Student: The target is an FKBP-type peptidyl-prolyl cis-trans isomerase from Flavobacteriaceae.

Target sequence: MTKVNDSTPFPKRGDIAFFDYEVKNMLNKIIYTKDENRPQQYYVDKQEMITGLQDGIKLMKKGETVTFLFPSHMAFGYHGDDKKIGSNQPLIYTVTLNDIKIDSTNTK

Starting minibinder: QSETRRYKRMLRRAARKLRRMYKSGKISLSSLKRRISAVRSLYAILDGSEKPKYYITLEAFREALEYILSINN

The two are predicted to dock like this:
Amino acid sequence: MTKVNDSTPFPKRGDIAFFDYEVKNMLNKIIYTKDENRPQQYYVDKQEMITGLQDGIKLMKKGETVTFLFPSHMAFGYHGDDKKIGSNQPLIYTVTLNDIKIDSTNTK
Amino acid sequence: QSETRRYKRMLRRAARKLRRMYKSGKISLSSLKRRISAVRSLYAILDGSEKPKYYITLEAFREALEYILSINN
Repeated sequence: MTKVNDSTPFPKRGDIAFFDYEVKNMLNKIIYTKDENRPQQYYVDKQEMITGLQDGIKLMKKGETVTFLFPSHMAFGYHGDDKKIGSNQPLIYTVTLNDIKIDSTNTK
Repeated sequence: QSETRRYKRMLRRAARKLRRMYKSGKISLSSLKRRISAVRSLYAILDGSEKPKYYITLEAFREALEYILSINN
């Protein structure tokens, strides 16, 4: 593992996080590939996304790849996503944070 | 660290239960192989051999094992 530069900030409310991710189920089957999940531009804490990712992104630094195991209530819960993810599914997300555009209010 | 050892014990116990489920006819051989592979994948994540960093809570881990052990999955 390569140590991330400690001077790099964690994403904060208002920043834009540029990330991609892969989703697997608990039987290690890929549900959504990185290619199927178009690269994301996420406005931290200002945009709807599953709670697990909202929280997880704030724990990452630029350039990191992190594997998260989300319980179903931090993902799609009882309802699923109306596609490939059914009810009450715990999920494995592998997330790569490619870039952060820091909001001017967070540079001080 | 002590959490990692706990999770690994839980995985070994799950693997034993899966083999018992197969021997008792509750799941097929192909199902056993698939579920054991899932257990091994989780073990590898805990060892850090395949992924540089992970975040796993006990709650998430328990739910994952319930999923793997469920006959209908």

Tutor: All structures and binding outcomes discussed here are computed predictions, not measurements.

Student: What does Arg35→Lys do in the binder's second helix?

Tutor: It is predicted to be neutral, so the starting design remains the current lead. Both side chains are long and positively charged, and each only grazes the target's Leu27.

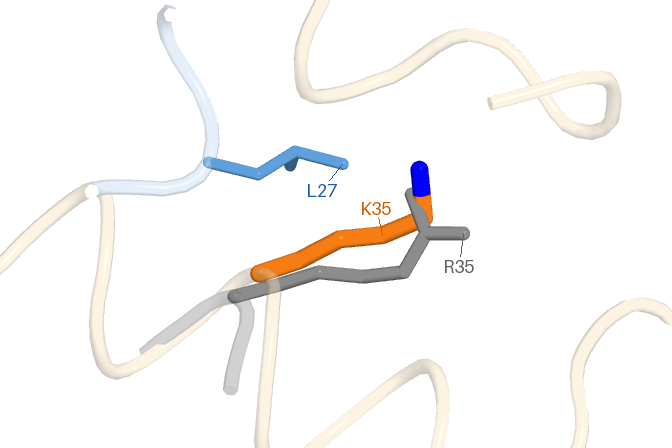
Arg35→Lys near target Leu27, with the old side chain gray, the new one orange and target residues blue. Dashes in these pictures mark polar contacts in a single prediction; only those that persist from model to model count as bonds in the text.

Student: What about Lys53→Val in the binder's strand, with Ala60→Tyr in its third helix?

Tutor: This candidate comes out behind in the prediction. Lys53 has a salt bridge to target Glu64 and a backbone hydrogen bond to Thr67; valine has neither. The bulky Tyr60 reaches more of the target, including Met26 and Pro90, while binder Tyr55 loses its backbone bonds to target Thr67 and Leu69. Disrupted pairing between binder and target strands is a plausible cause, and either mutation could be responsible.

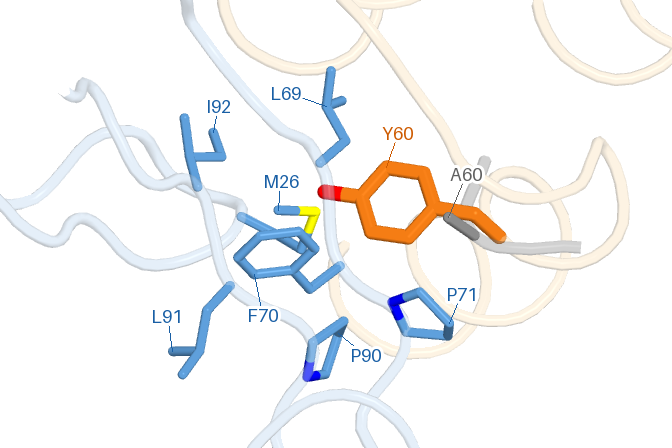
Ala60→Tyr among target Met26, Leu69, Phe70, Pro71 and Pro90.

Student: And Ser41→Glu, in the second helix?

Tutor: Predicted affinity is lower. Serine hydrogen-bonds to target Asn28, whereas glutamate merely rests against it. The longer, charged side chain probably cannot reproduce the geometry of the short hydroxyl.

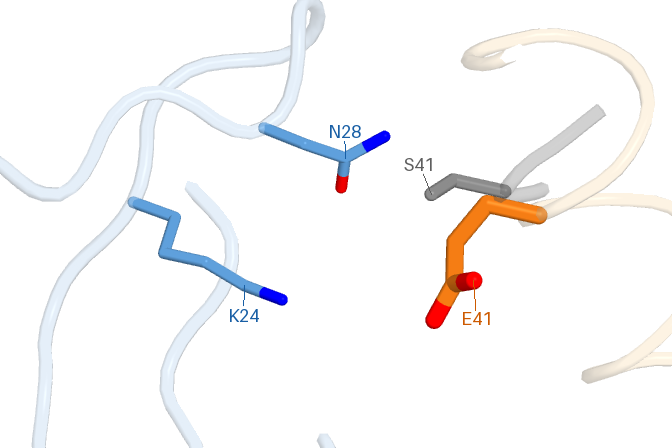
Ser41→Glu with target Lys24 and Asn28.

Student: How does Ala38→Tyr in that helix fare, together with Pro52→Tyr in the loop before the strand?

Tutor: The pair scores far below the current lead. Tyr38 keeps alanine's contact with target Leu27 and adds Met26, and Tyr52 lies against target Thr65, but binder Tyr67 loses Leu27. The rings may be too bulky here, though their effects cannot be separated.

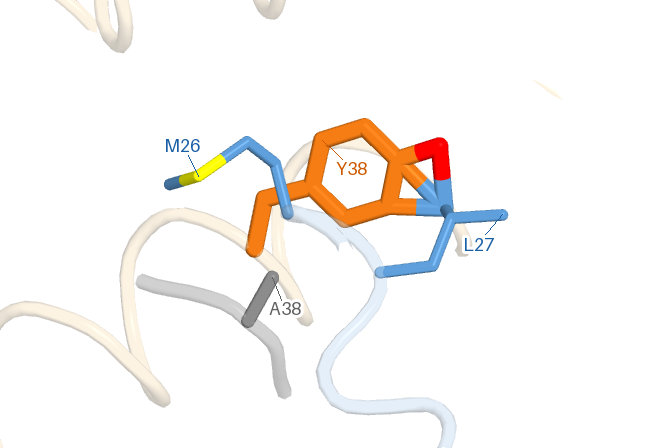
Ala38→Tyr beside target Met26 and Leu27.

Student: What happens with Ile56→Leu, just after the strand, and Glu63→Gln in the third helix?

Tutor: Predicted affinity is about the same, and neither is kept. Leucine covers target Leu69 as isoleucine does. Glutamine preserves glutamate's hydrogen bonds to the side chain and backbone of target Ser72, suggesting that hydrogen bonding matters more than charge there.

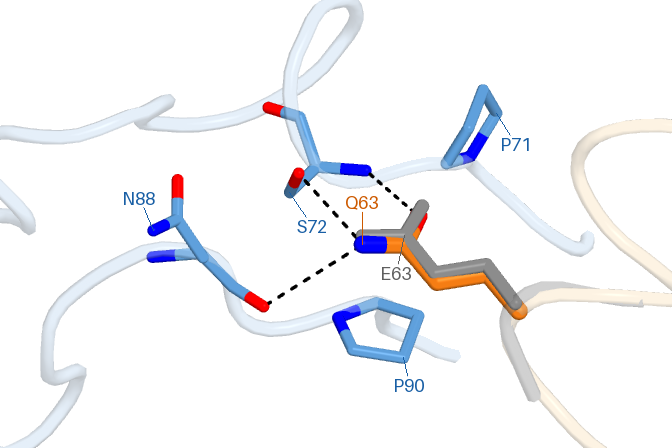
Glu63→Gln with target Pro71, Ser72, Asn88 and Pro90.

Student: What about Ala60→Leu, with Asn73→Val at the binder's C-terminus?

Tutor: This candidate is less likely to bind, by the model. Leu60 meets target Leu69 and Pro71, as alanine does, and Val73 settles against target Leu27. However, binder Tyr55 again loses its backbone bonds. A larger residue at position 60 may prop the strands apart.

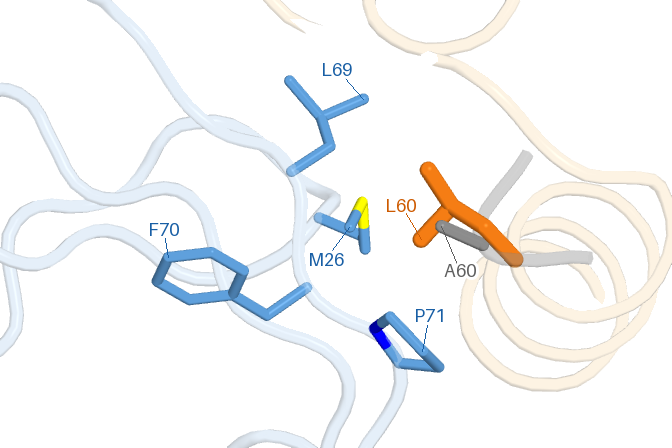
Ala60→Leu near target Met26, Leu69, Phe70 and Pro71.

Student: How about Lys33→Glu in the second helix, Lys53→Arg and Tyr54→Pro in the strand, and Phe61→Leu in the third helix?

Tutor: The combination comes out ahead in the prediction and becomes the current lead. Arg53 keeps the Glu64 salt bridge and Thr67 backbone bond to the target, and adds hydrogen bonds to the backbones of target Leu59 and Thr65. Arginine's guanidinium group can serve more partners than lysine's amine, which may help.

Leu61 sits against target Leu69, which phenylalanine hardly reaches. Pro54 gives up most of tyrosine's contact with target Thr67, and position 33 has no lasting contact either way. No single mutation can be credited from this comparison.

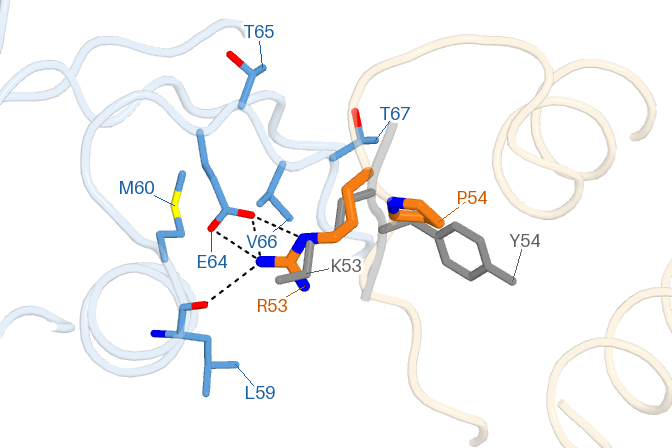
Lys53→Arg and Tyr54→Pro with target Leu59, Glu64, Thr65, Val66 and Thr67.

Student: What does Pro52→Glu do on that background?

Tutor: It is predicted to be beneficial and is carried forward. Proline lies against target Thr65 and Val66; glutamate keeps the Thr65 contact and hydrogen-bonds to Thr67. Binder Ile45 also gains target Ile92. A polar residue seems to suit this threonine-bearing surface.

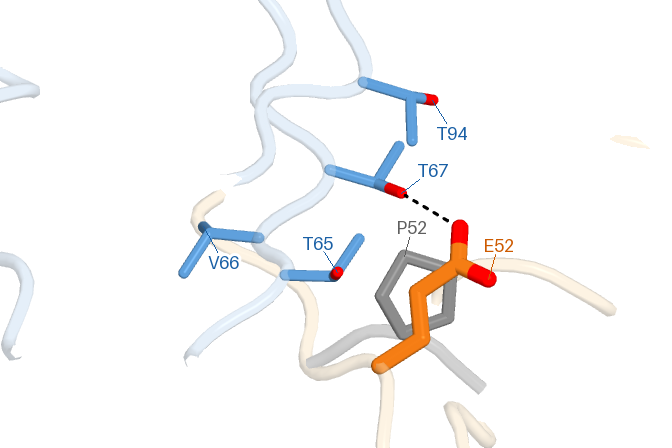
Pro52→Glu with target Thr65, Val66, Thr67 and Thr94.

Student: And Ser31→Ala in the second helix, with Arg53→Lys, Ala60→Gly and Leu61→Phe?

Tutor: Predicted affinity is far lower. Lys53 retains the salt bridge but loses the bond to target Leu59 and the contact with Val66. Gly60, lacking alanine's methyl group, scarcely reaches target Leu69 and Pro71. Phe61 still meets Leu69 and position 31 stays off the interface, so positions 53 and 60 are the likelier causes.

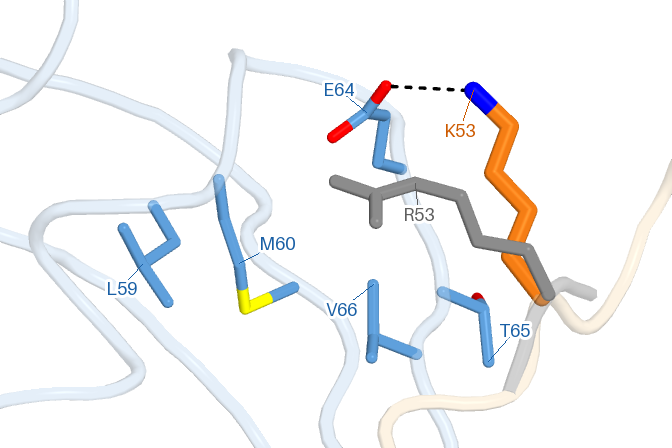
Arg53→Lys with target Leu59, Glu64, Thr65 and Val66.

Student: What about Arg53→Ala alone?

Tutor: It is predicted to be strongly deleterious. Alanine makes no stable contact with the target: the Glu64 salt bridge, the Leu59 bond and even the backbone pairing with Thr65 and Thr67 disappear. This suggests that the long, basic side chain anchors that end of the binder's strand.

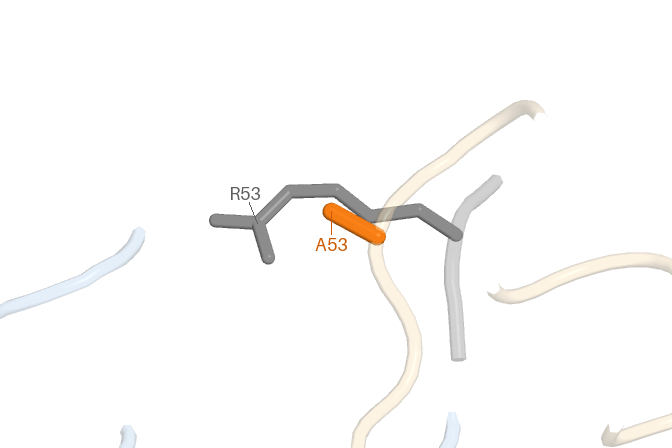
Arg53→Ala, with the old binder laid onto the new pose and no target residue close enough to draw.

Student: How do Ala60→Ile, Leu61→Met, Glu63→Val and Tyr67→Val fare, all in the third helix?

Tutor: They come out far behind in the prediction. The model cannot place this binder reliably, so its new contacts are unknown. In the current lead, Glu63 hydrogen-bonds to target Ser72, while Tyr67 bonds to target Gln89 and covers Met26 and Pro90. Valine's side chain can form neither bond, which is one possible explanation.

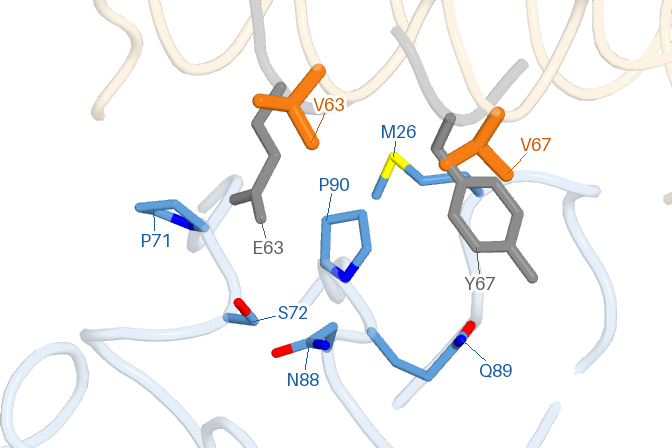
Tyr67→Val and Glu63→Val with target Met26, Pro71, Ser72, Gln89 and Pro90.

Student: What about Ser41→Thr, Arg53→Lys and Ala60→Val, plus Ala64→Leu in the third helix?

Tutor: This candidate scores far below the current lead. Lys53 keeps its backbone pairing but loses arginine's links to target Leu59, Glu64 and Val66. Thr41 bonds to the backbone of target Met26 instead of Asn28, and Val60 keeps alanine's partners. Leu64 trades target Met26 for Pro71 and Pro90, while binder Tyr67 loses its Gln89 bond. A weaker anchor and crowding beneath the helix may both contribute.

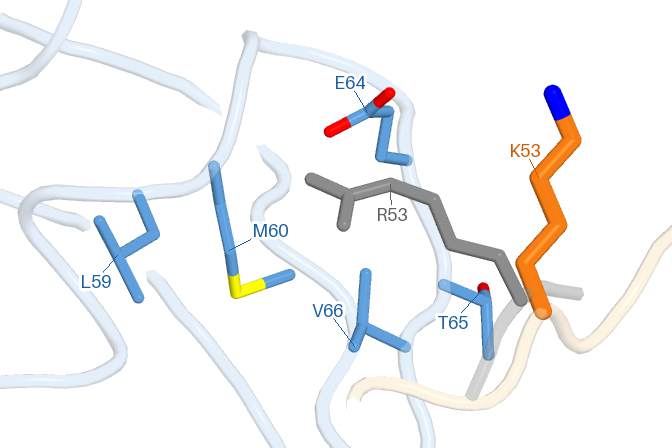
Arg53→Lys near target Leu59, Met60, Glu64, Thr65 and Val66.

Student: And Glu52→Ser?

Tutor: It scores level with the current lead, so Glu52 stays. Serine also touches target Thr65 and hydrogen-bonds to Thr67, implying that this position needs neither glutamate's charge nor its length.

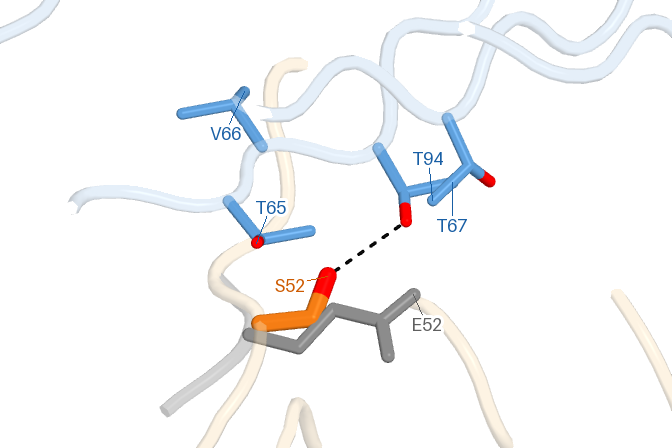
Glu52→Ser with target Thr65, Val66, Thr67 and Thr94.

Student: What happens with Tyr55→Asn in the strand, alongside Ala60→Met?

Tutor: The candidate is much less likely to bind, by the model, and it sits differently on the target. Tyr55 rests on target Leu59 and Phe68 and pairs its backbone with Thr67 and Leu69; Asn55 holds none of these. Met60 still touches target Leu69 and Pro71. Taking the ring off a hydrophobic patch probably hurts, though methionine's bulk could also dislodge the strand.

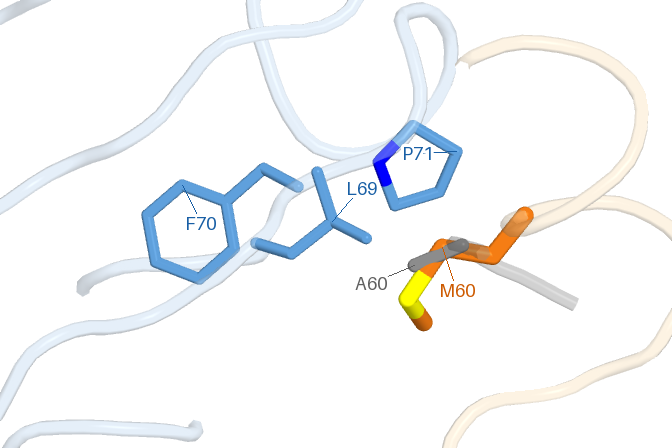
Ala60→Met beside target Leu69, Phe70 and Pro71.

Student: What does Ser41→Thr do by itself?

Tutor: It is predicted to be neutral, and serine stays. Threonine also offers a short hydroxyl and here keeps the bond to target Asn28. By itself, it is therefore unlikely to explain the large drop in the earlier candidate containing it.

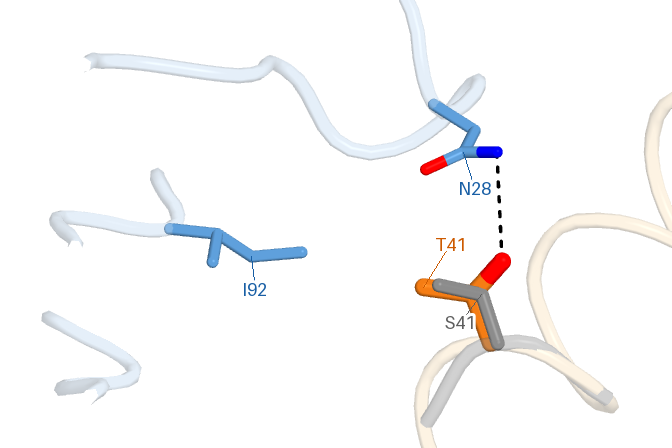
Ser41→Thr with target Asn28 and Ile92.

Student: How about Lys51→Thr in the loop before the strand, with Ala64→Gly?

Tutor: Predicted affinity is higher, and this becomes the current lead. Position 51 only brushes target Thr65, before and after. Gly64 gives up alanine's close contact with target Met26 and Leu69, but binder Leu42 and Ile68 now reach Met26, and binder Tyr67 reaches target Leu27. Removing the methyl may let the helices settle closer, although neither mutation is tested alone.

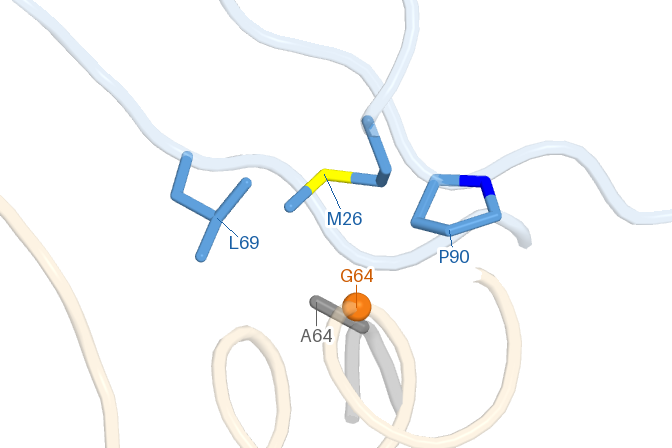
Ala64→Gly with target Met26, Leu69 and Pro90.

Student: Which design is best overall?

Tutor: That candidate, which comes out far ahead of the start in the prediction and has a confidently modelled interface. It carries Lys33→Glu, Lys51→Thr, Pro52→Glu, Lys53→Arg, Tyr54→Pro, Phe61→Leu and Ala64→Gly.

Final sequence: QSETRRYKRMLRRAARKLRRMYKSGKISLSSLERRISAVRSLYAILDGSETERPYITLEALREGLEYILSINN

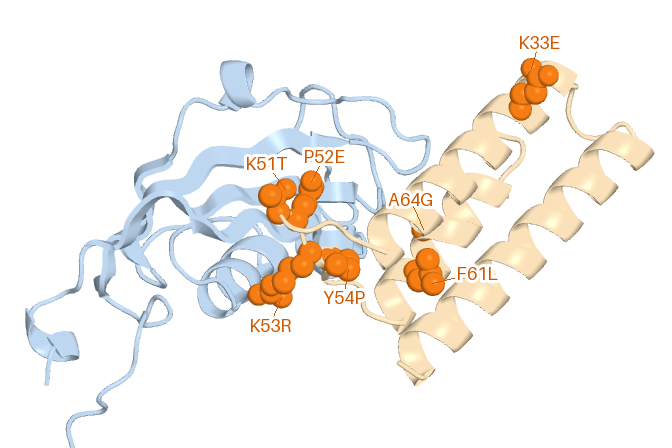
The final complex, with the target pale blue, the binder pale orange and side chains that differ from the start as orange spheres.

Student: So what does this target want from a binder?

Tutor: The predictions favor a strand paired with target Thr65, Thr67 and Leu69. Binder Arg53 anchors it at target Glu64 and Leu59, binder Tyr55 covers target Leu59 and Phe68, and glutamate or serine at binder position 52 bonds to Thr67.

On the binder's helices, they favor a short hydroxyl at 41 for target Asn28, glutamate or glutamine at 63 for target Ser72, and small residues at the close approaches: alanine at 60 and glycine at 64. Binder Leu42, Leu61, Tyr67 and Ile68 supply hydrophobic contact around target Met26, Leu27 and Leu69.

The predictions argue most directly against alanine at binder position 53 and glutamate at 41. They also disfavor replacing Ala60 or Tyr55 and adding bulk at 38 or 64, though that evidence comes only from combined mutations.